Side-chain chemistry at an antibody interface with a YopX domain protein

How does an antibody grip a surface that mixes exposed charges, aromatic rings and bare backbone? Charged groups need partners to repay the loss of water, rings suit nonpolar cover, and glycines leave the main chain open to close approach. Our target, a YopX protein domain-containing protein from Cyanobacteriota, presents all three across its strands and adjoining loops. Every structure and every effect on binding described here is predicted by computation, not measured.

Target sequence: MKTRTTNNISGCWLGTYWQAGQPIRFEATLVQGGSVVDGRILDANYLGESSMRGELLGHRIFFIKRYLTTSPNPIRYSGTLTEDGNYMCGHWRIGSFDSGRWEAYRGYDALSEELSVLVTTHPLIRAASIEDDVLEI

Starting antibody Fv, heavy and light variable domains: VH: QVQLVQSGAEVKKPGSSVKVSCKASGYTFTSYSIHWVRQAPGQGLEWMGEIFAWTGLTDYNQRFKGRVTITADESTSTAYMELSSLRSEDTAVYYCARYMSINGEKTVIWGQGTLVTVSS VL: DIVMTQTPLSLSVTPGQPASISCRSSQSLSDFDGDLNRHWYLQKPGQSPQLLIYEASNRASGVPDRFSGSGSGTDFTLKISRVEAEDVGVYYCMQDLYGPFTFGQGTKLEIK

Modelled complex:
């Protein structure tokens, strides 16, 4: 059964990207409002934390990743979300020279659980949280 | 040794399609993307699109998106570019290329090019 | 699409003399990293293109030090300090910051 709204990738994601054949694991926390996706990604290497912003249009995702301190280059990610909404994969690139594949699985969604608890117990907090983080679920 | 070897020249009529192959060797085919660039006679270079062999995902120059299809066959380490609804303006040399960065050094390995001639 | 405009479109140079080729992008390429998304390619007669200068100023492997690149924003330049016979071909600038990737129209270099 498909949802009656647009696909939503808000939550925690666990993934891997490959650079020159070498896997690098990462964690991402994503927040989606309408088609716009925003978030933070933490690599399991020295490159560390990055921000991301992009769009999910149907099952196609496109975003730009930028490391906060370690590398100046914007990294362009594109990919496809599976029908069940629990897996994404695709390719990343930095200009024409650097590219690789990536994949991510929906992981434990600590942020979604926190928002769900807050919304359930605090109606006024729910309204404020929805305006800032998630427009529609 | 890394090599990209393309299929031979082709002569096509307007309205038909052409499929150019690009066989890769000397590296792990699924670790890098393949780009396609064309060059009409006496003209400059034009980027057509890109494919990742691992996922089959593509990125197209929107100028060609309706007519170009880029595919890959991992079992033969071969990428393909198919251009449909050919016009005389599609007469060009078509190149495949693999871009890479190793230890910060940037390189591009090009195929030898495939001349496609579209004439009535 | 980003339009890359080269000047001049043709050069005829006496061996040993310098040459300079300019490239202008239709919008700034400095919004992200400044210089990392502009490159130069050389296509010698009868050959596939080859990378000459990457990321504005870095020479590709095997490229002689008489080639240099510079520039930022919308404008960048390839210079050859002393042209040699082997430098004959068509020079293309290229940007890979915004899709689709685009090349300049080319500058043909000939020996006089």
């Amino acid at each position: 059964m498909k949802t009656r709204t647009t696909n939503n990738i808000s939550g925690c994601w666990l993934g891997t990207y490959w650079q020159a054949g070498q896997p690098i694991r990462f964690e991402a926390t994503l927040v989606q409002g309408g088609s716009v996706v925003d978030g933070r990604i933490l690599d399991a290497n020295y490159l560390g934390e990055s921000s991301m912003r992009g769009e999910l249009l149907g099952h196609r995702i496109f975003f730009i990743k930028r490391y906060l301190t370690t590398s100046p280059n914007p990294i362009r990610y594109s990919g496809t979300l599976t029908e069940d909404g629990n897996y994404m994969c695709g390719h990343w690139r930095i200009g024409s020279f650097d590219s690789g594949r990536w994949e991510a699985y929906r992981g434990y969604d600590a942020l979604s659980e926190e928002l769900s608890v807050l919304v359930t117990t605090h109606p006024l907090i729910r309204a404020a949280s929805i305006e800032d983080d998630v427009l529609e679920i | 040794q890394v090599q990209l070897v393309q299929s031979g020249a082709e002569v096509k009529k307007p309205g038909s399609s052409v499929k150019v192959s690009c066989k890769a060797s000397g590296y792990t085919f699924t670790s890098y993307s393949i780009h396609w660039v064309r060059q009409a006679p006496g003209q400059g270079l034009e980027w057509m699109g890109e494919i990742f062999a691992w996922t089959g995902l593509t990125d197209y120059n929107q100028r060609f998106k309706g007519r170009v299809t880029i595919t890959a066959d991992e079992s033969t380490s071969t990428a393909y570019m198919e251009l449909s609804s050919l016009r005389s303006e599609d007469t060009a040399v078509y190149y495949c290329a693999r871009y890479m960065s190793i230890n910060g050094e940037k390189t591009v390995i090009w195929g030898q090019g495939t001349l496609v001639t579209v004439s009535s | 699409d980003i339009v890359m405009t080269q000047t001049p479109l043709s050069l005829s140079v006496t061996p040993g003399q310098p040459a300079s080729i300019s490239c202008r992008s239709s919008q700034s390429l400095s919004d992200f990293d400044g210089d990392l998304n502009r490159h130069w390619y050389l296509q010698k007669p009868g050959q596939s293109p080859q990378l000459l200068i990457y990321e504005a100023s870095n020479r590709a492997s095997g490229v002689p030090d008489r080639f240099s690149g510079s520039g930022s924003g919308t404008d960048f330049t390839l210079k050859i300090s002393r042209v040699e016979a082997e430098d004959v071909g068509v020079y293309y600038c290229m940007q890979d910051l915004y899709g689709p990737f685009t090349f300049g129209q080319g500058t043909k270099l000939e020996i006089k």

Numbering runs sequentially along each chain, not by an antibody scheme. Antibody residues are labelled heavy or light, and all others belong to the target. Each round is compared with the parent, the best design so far.

In round 1, light D96R is predicted to destabilize the complex. The CDR-L3 aspartate lies against target Gly95 and Ser96, hydrogen bonding to the serine's backbone and side chain. The variant cannot be placed reliably, but arginine is longer and cannot accept those bonds, a likely reason for the loss.

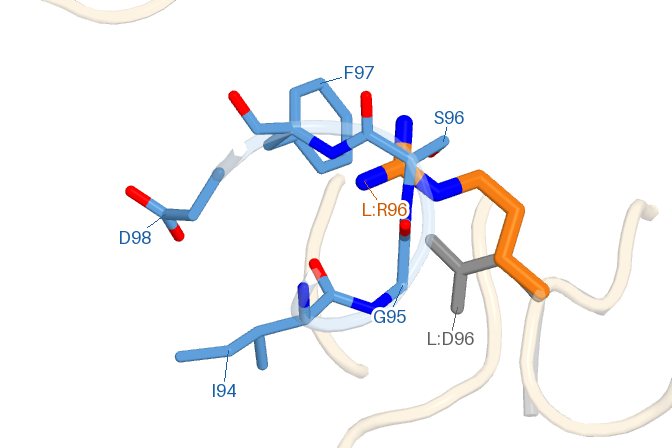
Light D96R near target Gly95, Ser96 and Phe97, with the old side chain gray, the new one orange and target residues blue. Here and below, any dashes link polar atoms that lie close in one sampled model; the description keeps to bonds found in a majority of the models.

Round 2 makes heavy Y32R, and predicted binding is weaker. This CDR-H1 tyrosine only grazes target Ala20, and the variant's position is uncertain, so the contacts do not explain the result.

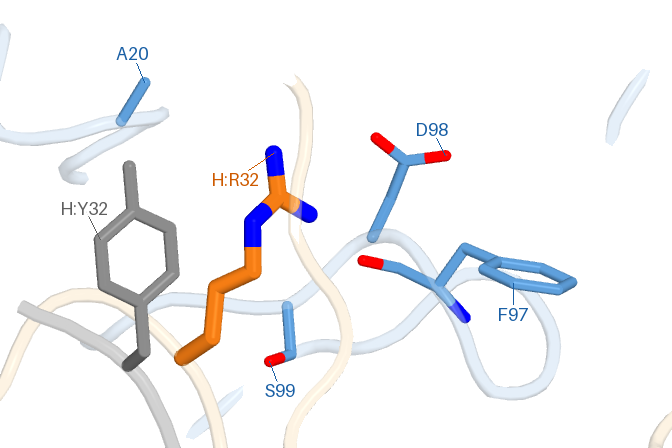
Heavy Y32R with target Ala20, Phe97, Asp98 and Ser99.

Round 3 combines heavy D59E with light F32W, leaving predicted binding about the same. In CDR-H2, glutamate preserves the aspartate's salt bridge to target Arg93 and adds a hydrogen bond to His91. In CDR-L1, tryptophan keeps the phenylalanine's contact with target Arg66 and also reaches Pro74. Extra contacts need not bring a net gain, and neither substitution is kept.

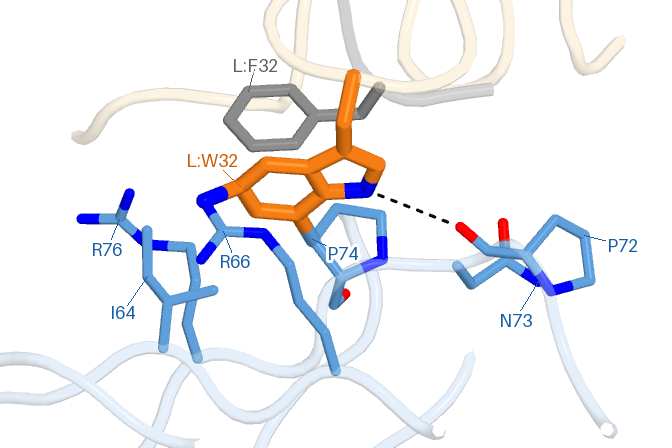
Light F32W with target Arg66, Pro72, Asn73 and Pro74.

Heavy T55L, in round 4, weakens predicted binding. The CDR-H2 threonine just brushes target Gly90. Leucine is larger and has no hydroxyl, so it may fit the loop poorly, though there is no dependable model of the variant to confirm this.

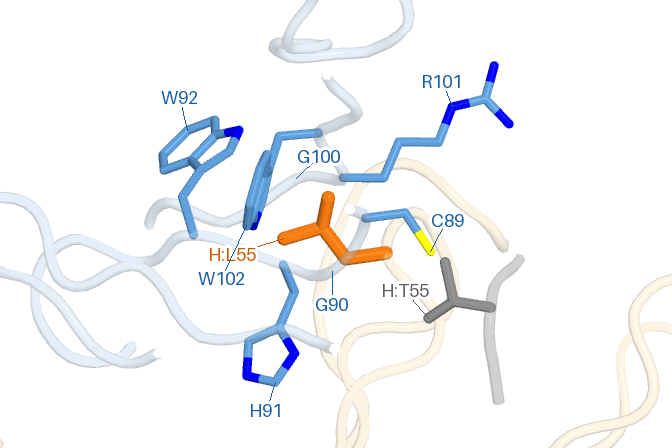
Heavy T55L with target Gly90, His91 and Arg101.

Round 5 introduces light Y54L, which is predicted to destabilize the complex greatly. This framework tyrosine is among the side chains surrounding target Phe97. How the variant sits is unclear, but leucine probably cannot replace the broad aromatic surface, despite being hydrophobic.

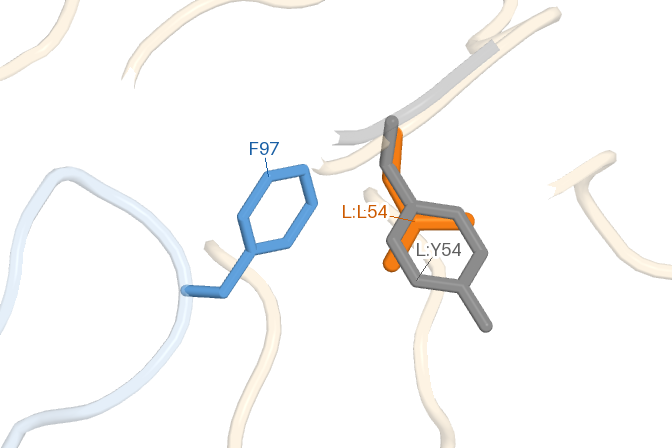
Light Y54L with target Phe97.

With heavy D59K in round 6, predicted binding is much weaker. The aspartate pairs with target Arg93, whereas lysine would bring like charges together. No reliable complex emerges, yet the tolerance of glutamate in round 3 suggests that charge matters more here than length.

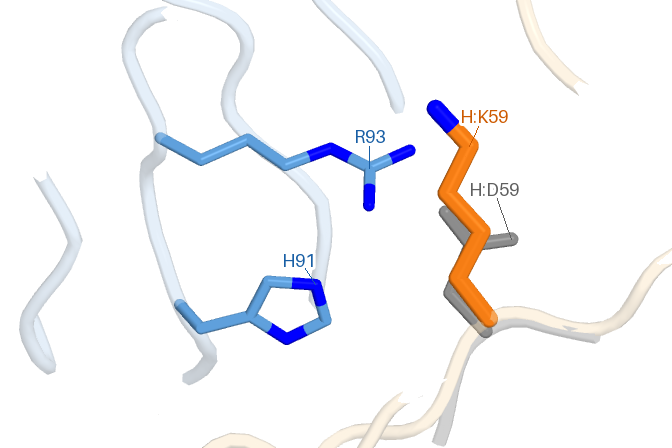
Heavy D59K with target His91 and Arg93.

In round 7, heavy K106R is predicted to destabilize the complex. The CDR-H3 lysine lies along target Phe97 and forms a salt bridge with Asp98. Arginine keeps the charge, but its broad, flat tip may not serve both roles. Its own contacts remain uncertain.

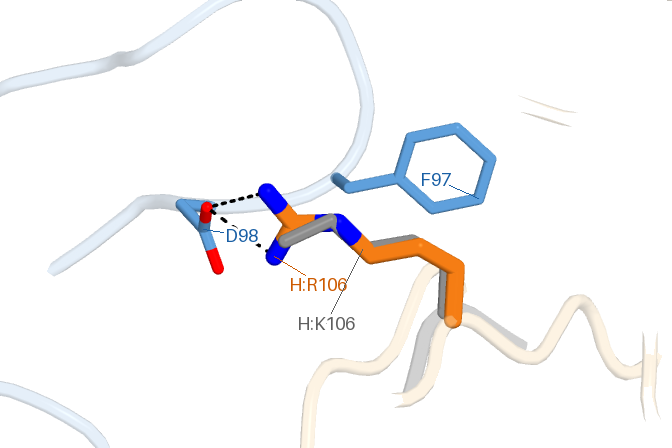
Heavy K106R with target Phe97 and Asp98.

Round 8 makes heavy W54Y and gives weaker predicted binding. The CDR-H2 tryptophan rests against target Arg101, a common pairing of ring and cation. Tyrosine can make such pairings too, and without a trustworthy placement the cause stays open.

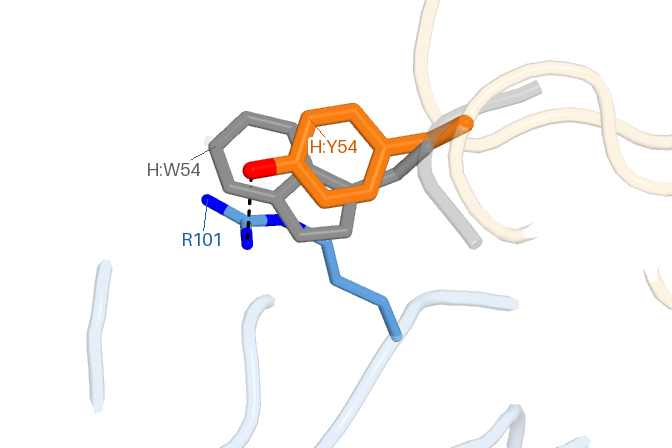
Heavy W54Y with target Arg101.

Round 9 pairs heavy W54G with heavy Y99F, and together they are predicted to stabilize the complex. Glycine gives up the contact with target Arg101 and makes no lasting replacement. In CDR-H3, phenylalanine covers target Ser96 and Phe97 as tyrosine does, while heavy Glu50 gains packing against target Arg93. Glycine may relax its loop, or removing the tyrosine hydroxyl may spare the cost of burying it; the effects cannot be separated. Both substitutions enter the parent.

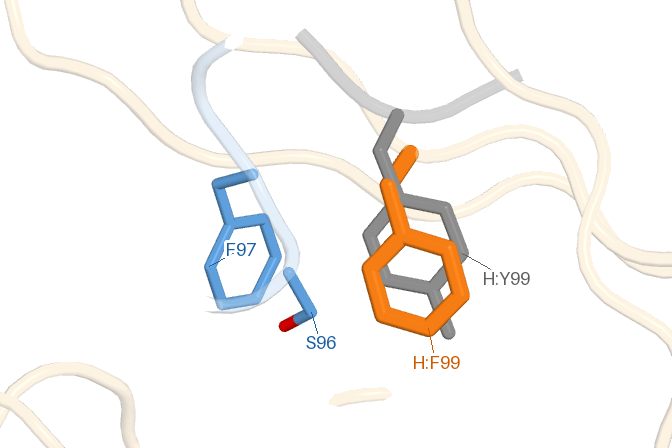
Heavy Y99F with target Ser96 and Phe97.

For light D33F in round 10, predicted binding is weaker. The CDR-L1 aspartate touches target Pro72, whereas phenylalanine meets Ser71 and the antibody shifts. Heavy Phe52 gains contact with target Arg93, and light Asp31 hydrogen bonds to target Asn73, but these apparently do not compensate for the altered fit.

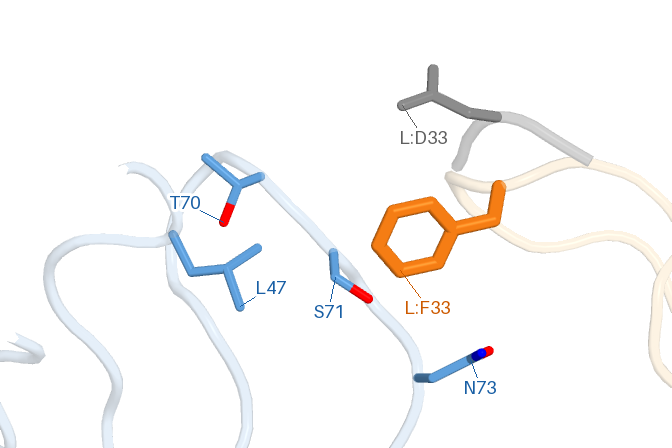
Light D33F with target Leu47, Thr70, Ser71 and Asn73.

Round 11 introduces light N37Y, which is predicted to stabilize the complex. The CDR-L1 asparagine scarcely reaches target Asn73 and Gly95. Tyrosine hydrogen bonds to Asn73 and packs against it, Ile94 and Gly95. Its length and polar tip seem to bridge a gap, outweighing the lost contact between light Asp33 and target Pro72. The substitution is carried forward.

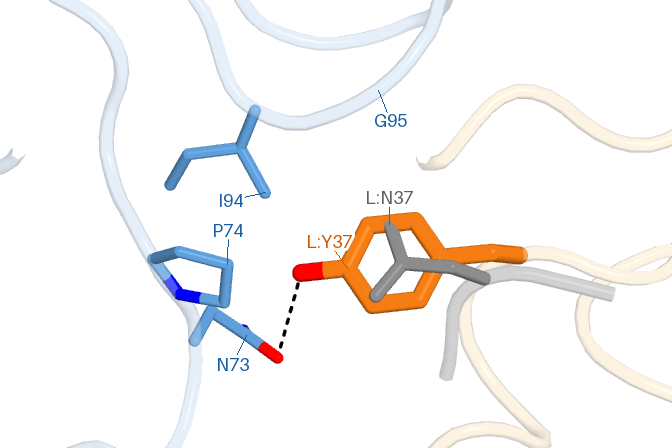
Light N37Y with target Asn73, Pro74, Ile94 and Gly95.

Light P100L, in round 12, makes predicted binding much weaker. This CDR-L3 proline has no persistent target contact, and the variant has no dependable placement, so contacts offer no explanation. Proline restricts the backbone and may hold neighbouring light Asp96 and light Phe101 in position.

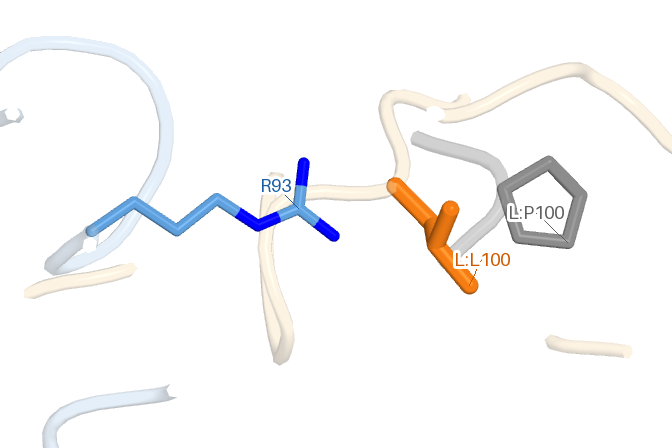
Light P100L with target Arg93.

In round 13, light D31W is predicted to destabilize the complex. The CDR-L1 aspartate only skims target Arg66. Tryptophan packs against Arg66, Asn73 and Pro74 and hydrogen bonds to the Pro72 backbone. These richer contacts do not account for the outcome; losing a negative charge near the arginine might.

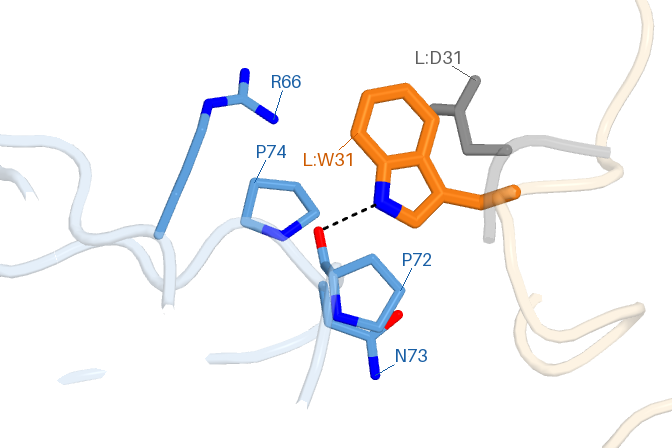
Light D31W with target Arg66, Pro72, Asn73 and Pro74.

Round 14 makes light D96M, and predicted binding is much weaker. The variant's geometry is uncertain, but methionine cannot reproduce the carboxylate's hydrogen bonds to target Ser96. Taken with round 1, this suggests that the target loop favors a compact acceptor here.

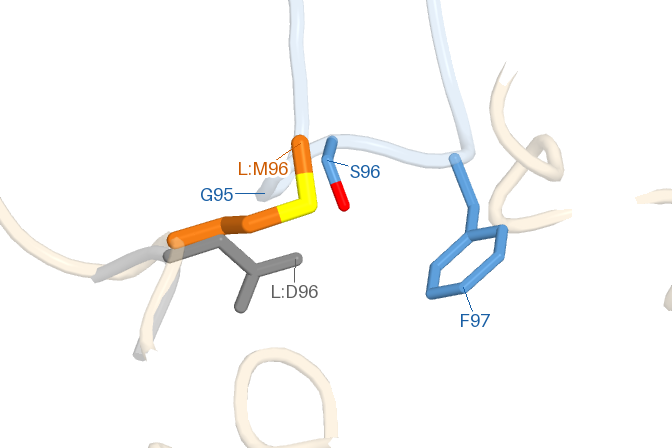
Light D96M with target Gly95, Ser96 and Phe97.

With heavy L57T in round 15, predicted binding is much stronger. The parent's CDR-H2 leucine lies over target Gly79, Gly90 and His91. Threonine still covers the glycines and hydrogen bonds to the backbone and side chain of His91. A short polar residue plausibly suits these exposed strands better than a purely nonpolar one. Nearby, heavy Glu50 gains packing and a hydrogen bond with target His91, and heavy Asp59 gains a salt bridge to target Arg76, which loses its hydrogen bond to the light Leu97 backbone. This variant becomes the parent.

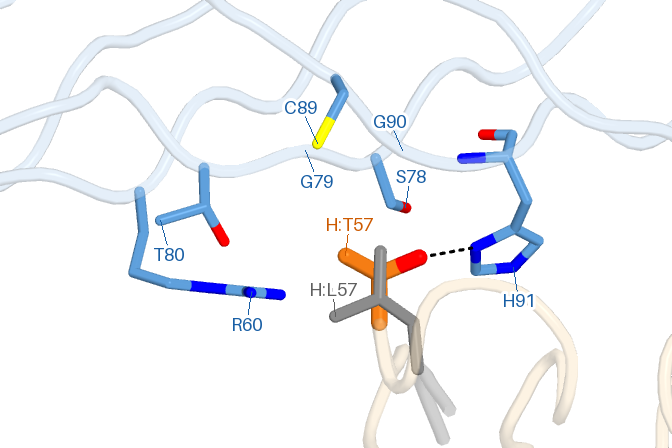
Heavy L57T with target Gly79, Gly90 and His91.

Round 16 repeats heavy T55L in this parent, where it is predicted to destabilize the complex greatly. Threonine and leucine both contact target Gly90 and Arg101, so the visible changes lie elsewhere. Heavy His35 leaves target Ser96, heavy Asp59 loses its bridge to target Arg76, and heavy Ser101 loses its main-chain hydrogen bond with target Phe97. Light Leu97 regains its bond to Arg76, but the added bulk appears to unsettle the wider interface.

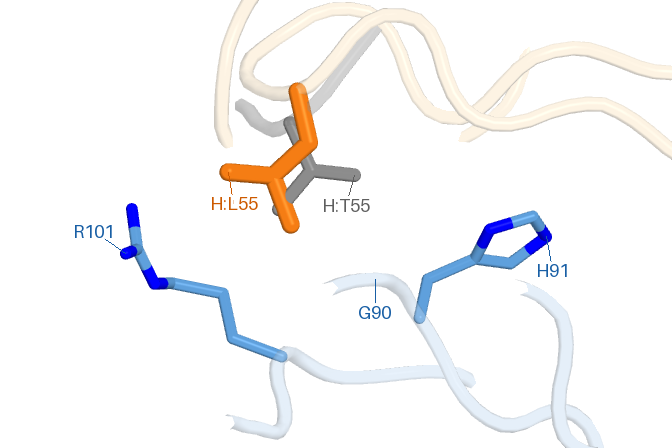
Heavy T55L with target Gly90, His91 and Arg101.

Round 17 combines heavy F99S with light F101L, giving much weaker predicted binding. Serine keeps contact with target Ser96 and Phe97 and adds a hydrogen bond to the Ser96 backbone. In CDR-L3, phenylalanine covers target Arg93, Gly95 and Ser96, whereas leucine hardly reaches Arg93 and Ser96. Heavy Thr57 gains contact with target Ser78, but heavy His35 loses Ser96 and heavy Glu50 loses His91. Lost aromatic packing is a likely cause, though neither substitution can be blamed alone.

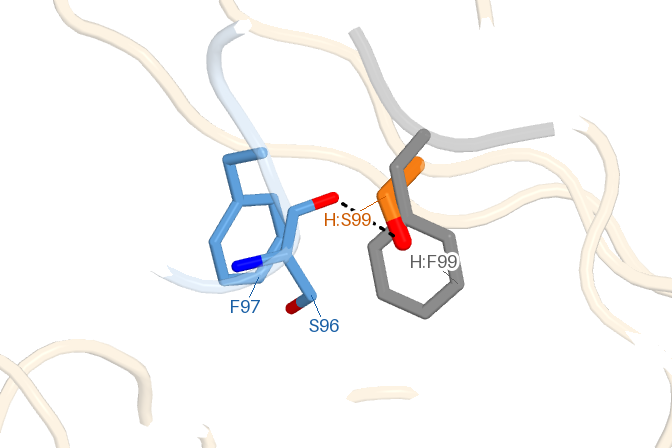
Heavy F99S with target Ser96 and Phe97.

The best design overall comes from round 15 and carries heavy W54G, L57T and Y99F with light N37Y. Its interface is confidently modelled, and its predicted binding is much stronger than that of the starting antibody.

Final sequence: VH: QVQLVQSGAEVKKPGSSVKVSCKASGYTFTSYSIHWVRQAPGQGLEWMGEIFAGTGTTDYNQRFKGRVTITADESTSTAYMELSSLRSEDTAVYYCARFMSINGEKTVIWGQGTLVTVSS VL: DIVMTQTPLSLSVTPGQPASISCRSSQSLSDFDGDLYRHWYLQKPGQSPQLLIYEASNRASGVPDRFSGSGSGTDFTLKISRVEAEDVGVYYCMQDLYGPFTFGQGTKLEIK

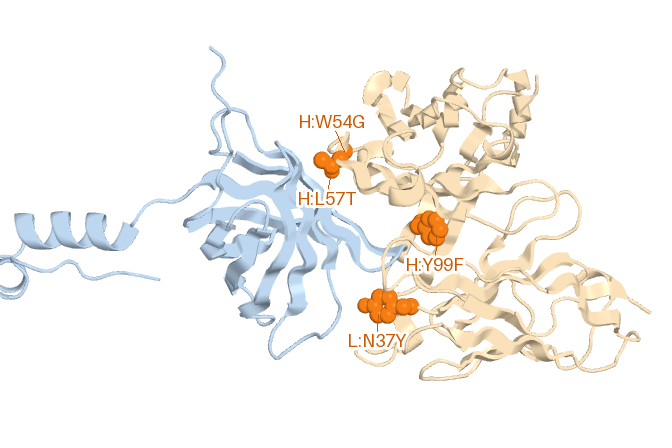
The final complex, with the target pale blue, the antibody pale orange and side chains that differ from the start as orange spheres.

The predictions favor a binder that encloses the target stretch from Gly95 to Asp98. Light Tyr54, light His39, light Leu51, heavy Phe99 and heavy Val108 surround target Phe97 with rings and nonpolar surface, while heavy Lys106 lies against it and pairs with target Asp98. Light Asp96 supplies a short acceptor for target Ser96, light Phe101 adds aromatic cover, and light Tyr37 reaches across to target Asn73. Over the strands, the models prefer small polar side chains at heavy Thr55 and heavy Thr57, with carboxylates at heavy Glu50 and heavy Asp59 facing the target's arginines.

They disfavor positive charge at heavy 59 or light 96, leucine at heavy 55 or light 54, large rings at light 31 or light 33, and leucine in place of light Pro100. Across these variants, matching size, charge and hydrogen bonding to the local surface is a better guide to predicted binding than simply adding contacts.